The target is a fungal N-terminal domain-containing protein from the Colletotrichum gloeosporioides species complex, or possibly one domain of it. Its site combines two helical stretches with a pair of short strands joined by a loop. The binder is a 121-residue nanobody.

Target sequence: MEVVGAVSSFIAISQALVAGRHIVNVLRDIPKIGSELQSLDFEIQSLASAVKAAEKQQYISRGRQAESLDLKLAKERLEKTVEGLQNLHRRVTRTDEDGNVKARKTRCLFLQKDLADCRDKIRDARDTLHLVLMNMNLEETTCVERHPQKDVHKC

Starting nanobody: EVQLVESGGGLVQAGGSLRLSCAASGRTDSINDMGWFRQAPGKERTFVARIVLPFGTTYYADSVKGRFTISRDNAKNTVYLQMNSLKPEDTAIYYCAAVGNDNPNNTFQYWGQGTQVTVSS

The predicted pose of the binder on its target:
């Protein structure tokens, strides 16, 4: 394993997801997969938005010092989801002679399934992240209501 | 707003190796892909290698597959082109290039000034 060994930041994850829309652009002209591509693109954008919200929440509420276990596990799941998108990208793309990225000439039957599987994993990762963010927001709101005169950062 | 600076070019004997570097500066958060092109005297610029920076996916022209490797240093916004088993036909000006975040065609739009690579027989 040649990975750096540290869990990626939300910034890095968000940047990778935005770059992952590259798959949708490359495959858009392939017939009979438009529905799968639209669904995948929607879920990528939705997850990217959720990751940006998580990044902002982490920066505002507790700084970089105290990351909850739930948030760390959410980051690890997101990293695996990005790896899945990276693997899909590698399997379905090639370059032409001019260096432009194109779809591989592969059997389209497997492409529909691969796109759907990737979309489902992205959707699941987004739903999990939303739940973690909702619990963090609820905890922060409850803490402020109970201790209105205390520094919010110490709750 | 993105600037690309190549380095590492030079003269090398056939069969030798050379490593090119390309440092990106400016609005580097707006770059998705980086790559290398080359232009031999009197010829059009041709594709050599491309890397998708966040993903690490790499692509190569057929003429360099197995001999050239593109890689990145995420911490420095720098990409490298390791060129092994060099041939006289690899002689060219090598250009670094980059693709911006909001380029819908995913085509290269930023270019460096180039670095000369000369392979003697």
């Amino acid at each position: 394993m040649e990975v750096v060994g540290a869990v990626s930041s939300f910034i890095a994850i968000s940047q990778a997801l935005v770059a992952g829309r590259h798959i949708v652009n490359v495959l858009r002209d392939i017939p009979k997969i438009g529905s799968e591509l639209q669904s995948l693109d929607f879920e990528i954008q939705s997850l990217a938005s959720a990751v940006k919200a998580a990044e902002k929440q982490q920066y505002i509420s507790r700084g970089r010092q105290a990351e909850s276990l739930d948030l760390k596990l959410a980051k690890e799941r997101l990293e695996k989801t990005v790896e899945g998108l990276q693997n899909l990208h590698r399997r379905v793309t090639r370059t032409d002679e001019d260096g432009n990225v194109k779809a591989r000439k592969t059997r389209c039957l497997f492409l529909q399934k691969d796109l759907a599987d990737c979309r489902d994993k992205i959707r699941d990762a987004r739903d999990t992240l939303h739940l973690v963010l909702m619990n963090m927001n609820l905890e922060e709101t409850t803490c402020v209501e109970r201790h209105p005169q205390k520094d919010v950062h110490k709750c | 707003e993105v600037q690309l600076v190549e380095s590492g070019g030079g003269l090398v004997q056939a069969g030798g190796s050379l490593r090119l570097s390309c440092a990106a500066s400016g609005r580097t958060d707006s770059i998705n892909d980086m790559g290398w092109f080359r232009q031999a005297p009197g010829k059009e610029r041709t594709f050599v290698a491309r890397i998708v920076l966040p993903f690490g996916t790499t692509y190569y022209a057929d003429s360099v597959k197995g001999r050239f490797t593109i890689s990145r240093d995420n911490a420095k916004n720098t990409v490298y082109l390791q060129m092994n088993s060099l041939k006289p036909e690899d002689t060219a000006i090598y250009y670094c290039a980059a693709v911006g975040n909001d380029n819908p065609n995913n085509t290269f739009q930023y270019w460096g000034q180039g670095t000369q690579v000369t392979v003697s027989s």

Numbering runs sequentially along each chain and follows no antibody scheme. All structures and outcomes here come from comparing computed predictions, with nothing measured. Every change is to the nanobody, and each variant is built on and judged against the best design so far, called the parent.

The first variant is D29F+P104Y. In the parent, D29 in CDR1 has no lasting contact, and P104 in CDR3 only brushes the target's N25 and R28. If these changes go ahead, the parent is predicted to remain by far the better binder. The variant cannot be placed reliably on the target, so no contacts show which change is responsible.

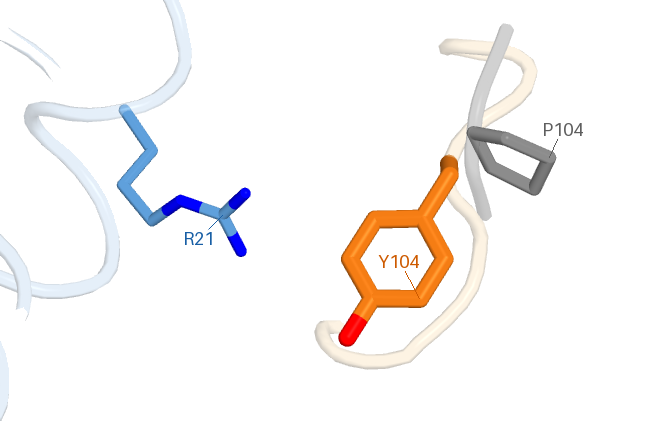
P104Y overlaid on the parent's pose near target R21, with the old side chain gray, the new one orange and target residues blue. These views use one predicted model apiece and draw its polar contacts as dashes; only those that persist from model to model count as bonds in the text.

Y59S+P104Y pairs the same CDR3 change with one in CDR2, where Y59 hydrogen-bonds to target T93 and lies against T93, R94, T95 and V101. This variant is expected to bind worse. S59 touches only T95, with a hydrogen bond, and the nanobody's T57 loses its bond to target H89. Y104 gains hydrogen bonds to target R21 and N25, but these apparently cannot replace an aromatic ring across the strands.

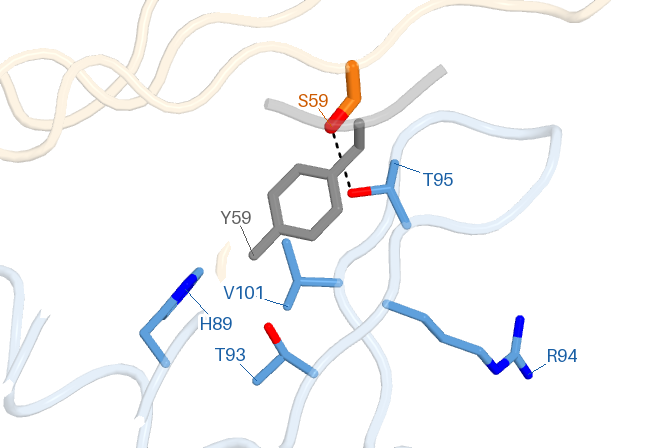
Y59S beside target H89, T93, R94, T95 and V101.

R50Y+Y59E changes that same Y59 along with R50, which hydrogen-bonds to the backbone of target G99 and rests on V101. Predicted binding heads sharply downward. No dependable pose emerges, plausibly because both hydrogen-bonding side chains on the strands and loop are replaced at once.

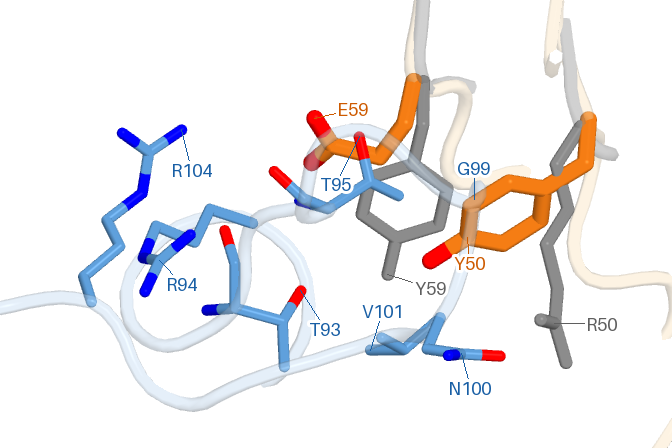
R50Y+Y59E overlaid on the parent's pose, with target T93, R94, T95, G99, N100, V101 and R104.

D33K+F108L alters two marginal contacts: D33 grazes target H22, and F108 grazes target G99. Should the pair be adopted, the modelled hold on the target will be far weaker. The variant's placement is uncertain, and such light original contacts do not explain the loss.

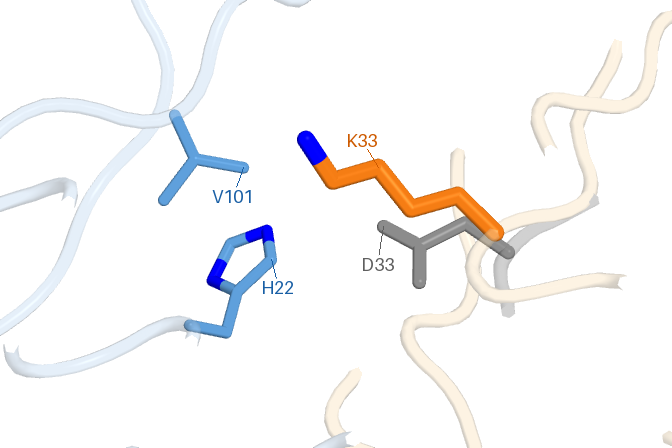
D33K overlaid on the parent's pose, near target H22 and V101.

N32Y puts a large ring at a CDR1 position with no consistent contact. With this change, the parent stays ahead in predicted binding. Y32 does reach target V18 and A19 and hydrogen-bonds to the V18 backbone, so added contacts alone are no guarantee of improvement.

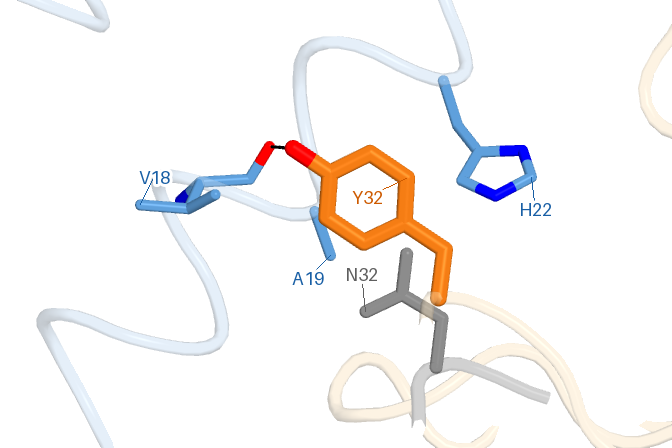
N32Y beside target V18, A19 and H22.

R50L replaces only the arginine that meets target G99 and V101. The variant is predicted to bind far worse. It has no trustworthy pose, and this time the loss belongs to one position. Leucine is shorter and its side chain cannot donate a hydrogen bond, which suggests that arginine's reach to the loop backbone matters. Its charge may also suit the target's acidic D96, E97 and D98.

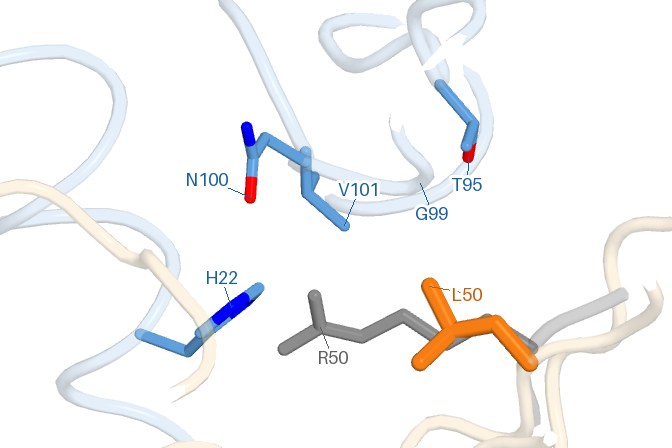
R50L with target H22, T95, G99, N100 and V101.

In V52N+N106S, the outgoing V52 skims target H89, while N106 leans on target H22. Computed binding moves strongly upward, and this variant becomes the parent. N52 now sits against H89, and S106 gives up the packing on H22, only brushing target N100. A polar neighbour may suit H89, and a smaller residue at 106 may free room around H22, but the two contributions cannot be separated.

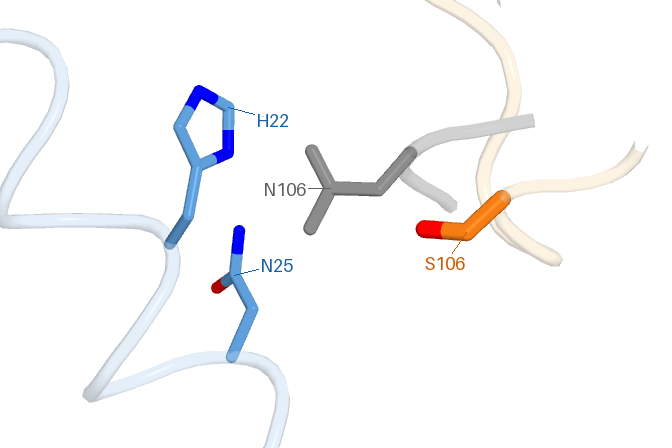
N106S near target H22 and N25.

Next comes N32Q+P104Y. In the new parent, N32 touches and hydrogen-bonds to target H22, while P104 has no stable contact. With both changes adopted, the target is expected to be held more tightly, and both carry forward. Q32 trades H22 for target A19, and Y104 lies against H22 and N25. The ring plausibly covers this helix better than proline can, though the gain belongs to the pair. P104Y also appeared in two losing variants, so a pair's outcome need not describe each member.

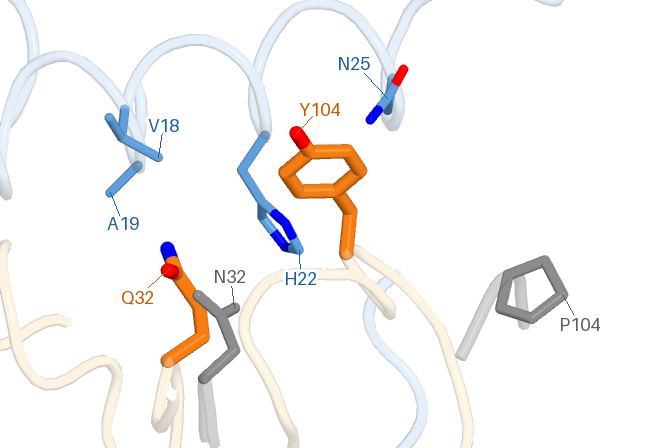
N32Q+P104Y with target V18, A19, H22 and N25.

Y59Q+T107Y removes the ring spanning target T93, R94, T95 and V101, and adds one where T107 just reaches target N100. If it goes ahead, the parent will be much the better binder by prediction. The model finds no convincing placement. This fits a need for tyrosine at 59, although T107Y could also contribute.

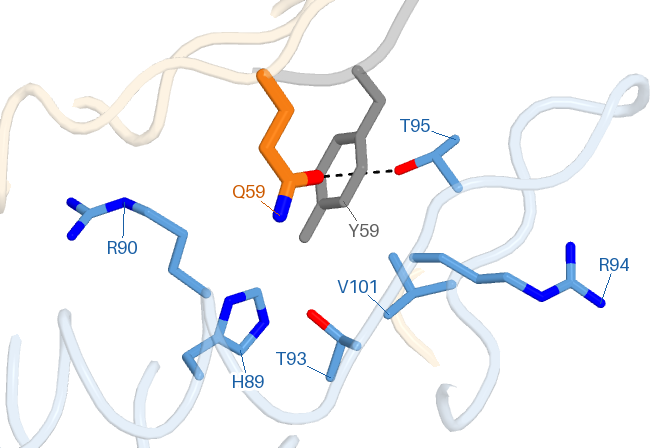
Y59Q with target H89, R90, T93, R94, T95 and V101.

N101S shortens a CDR3 residue that makes no persistent contact. The variant probably binds better, going by the prediction, and becomes the parent. The backbone of S101 hydrogen-bonds to target H22, the nanobody's Y104 gains target R21, and its F55 loses target G20. Since the new bond uses the backbone, the smaller side chain may help by letting CDR3 settle against the helix.

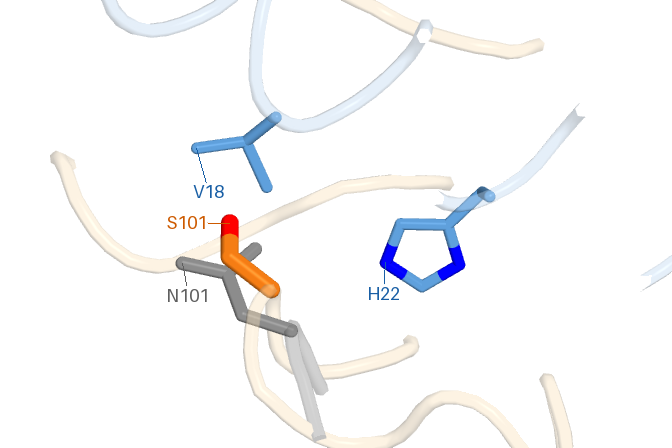
N101S near target V18 and H22.

D29F+S106G changes two residues at the fringe, with D29 grazing target Q15 and S106 grazing target H22 and N100. The predicted direction for binding is downward. F29 still only grazes Q15, and G106 grazes N100, so the contacts explain little. An exposed hydrophobic ring or a more flexible CDR3 could be the cost.

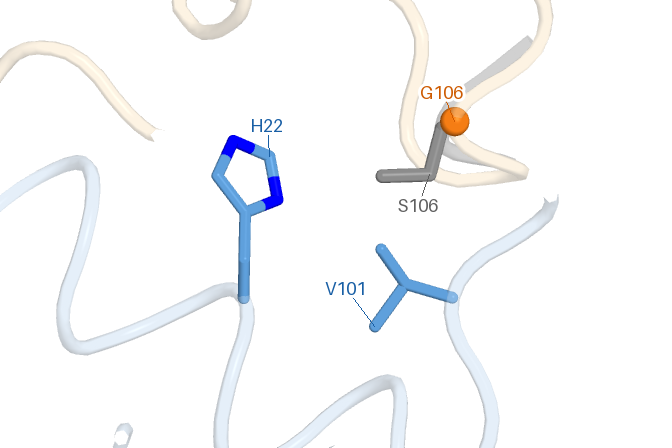
S106G near target H22 and V101.

Q32N+N105S restores the original residue at 32, where glutamine now rests on target A19 and H22, and changes N105, which has no regular partner. Should it be adopted, the computed grip will weaken. N32 hardly reaches either target residue, and S105 finds no partner. The nanobody also loses S101's bond to H22 and Y104's contact with R21, so glutamine's extra length may help support that arrangement.

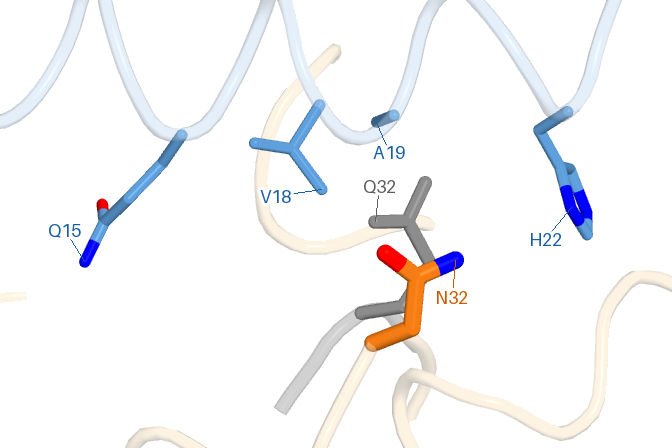
Q32N with target Q15, V18, A19 and H22.

R50G+P54K removes the arginine at target G99 and V101, plus the proline nestled against target Q15, A16 and A19. If these changes are made, the parent is expected to be the far stronger binder. No reliable pose results. Losing R50 could be enough, as R50L suggests, so the effect of lysine at 54 remains unknown.

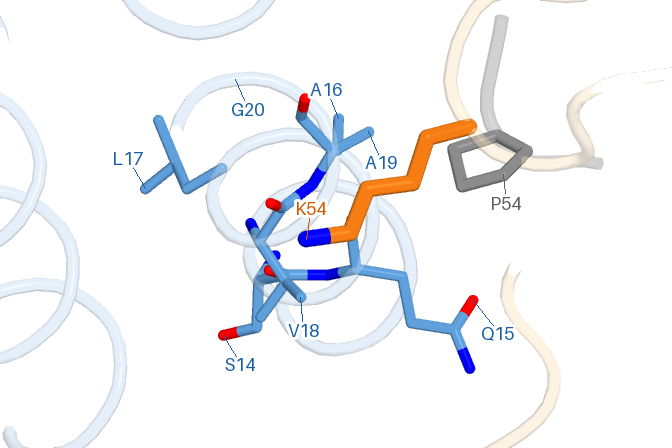
P54K overlaid on the parent's pose, beside target residues S14 through G20.

S101N+Y104P reverts two CDR3 residues: S101, whose backbone bonds to target H22, and Y104, which covers target R21, H22 and N25. The variant is modelled as binding worse. N101 merely skims H22 and P104 skims N25. The nanobody's Q32 gains a hydrogen bond to H22 but leaves A19, which seemingly does not make up for CDR3's lost hold.

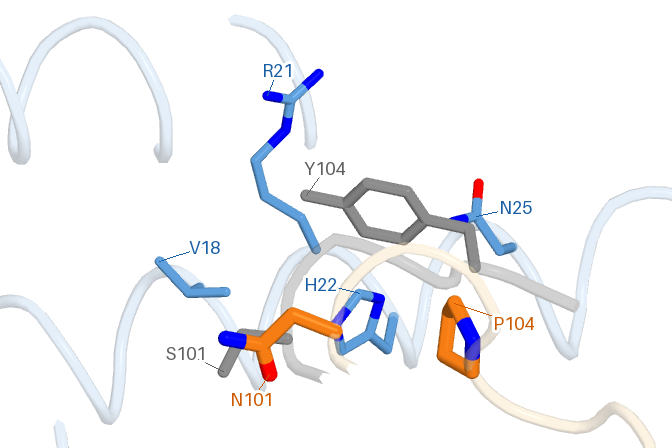
S101N+Y104P with target V18, R21, H22 and N25.

Q32R+T57I replaces the glutamine on target A19 and H22 and the threonine that touches and hydrogen-bonds to target H89. Predicted binding falls steeply. R32 keeps only H22, while I57 contacts target Q86, H89 and R90 without the hydrogen bond. Nearby in CDR2, N52 loses target H89, P54 loses Q15 and F55 loses A19. A bulkier, nonpolar residue at 57 may unseat this loop, though R32 could share the blame.

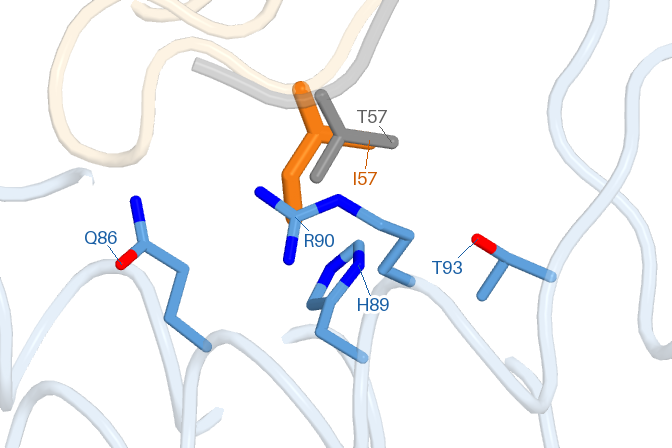
T57I beside target Q86, H89, R90 and T93.

F55W+N103Y enlarges two side chains. F55 sits among target A16, A19, L85, Q86 and H89, with its backbone bonded to Q86, while N103 lightly touches target H22. Should both be adopted, the target is predicted to be held much more weakly. W55 keeps those contacts and adds target G20, I23 and a hydrogen bond to the A16 backbone, and Y103 meets target N25. However, the nanobody's Q32 loses A19, P54 loses Q15 and S101 loses its bond to H22. The added bulk may displace these neighbours.

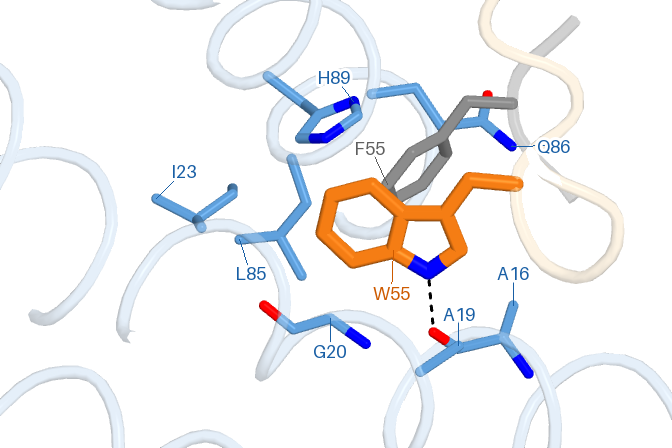
F55W among target A16, A19, G20, I23, L85, Q86 and H89.

The best design overall is therefore the starting nanobody with N32Q+V52N+N101S+P104Y+N106S. It is predicted to bind far better than the start, and its interface is modelled with confidence.

Final sequence: EVQLVESGGGLVQAGGSLRLSCAASGRTDSIQDMGWFRQAPGKERTFVARINLPFGTTYYADSVKGRFTISRDNAKNTVYLQMNSLKPEDTAIYYCAAVGSDNYNSTFQYWGQGTQVTVSS

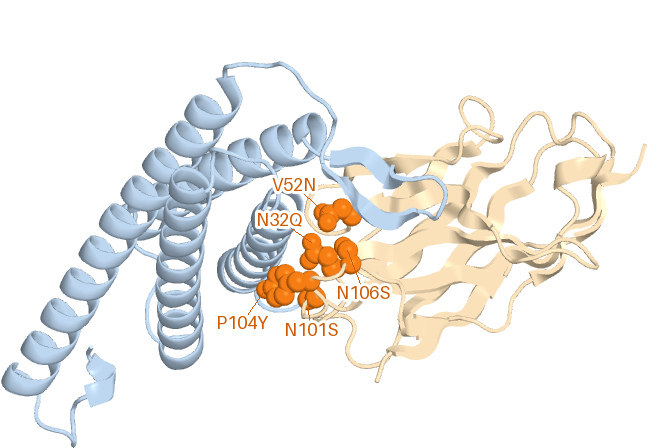
The whole final complex, with the target pale blue, the nanobody pale orange and side chains that differ from the start as orange spheres.

Against this target, the predictions favor a binder anchored by CDR2. On the target's strands and loop, they favor a long hydrogen-bond donor, R50, reaching the G99 backbone, and an aromatic with a hydroxyl, Y59, lying across T93 to T95 and V101. Framework F47 adds contact with target D98 and G99. The evidence is most direct for R50, since Y59 was only changed in pairs, all of which lost. Where the target's helices meet, the preferred design keeps compact P54 and hydrophobic F55, with small polar N52 and T57 against target H89.

Along the target helix bearing A19, R21, H22 and N25, the predictions favor glutamine at binder position 32, a small serine at 101 and tyrosine at 104, with serine at 106 on the fringe. They argue against replacing R50 or Y59, putting tyrosine at 32, or adding bulk that gains local contacts while costing neighbours theirs. Even residues that scarcely meet the target, such as the nanobody's D33 and F108, should not be assumed free to change.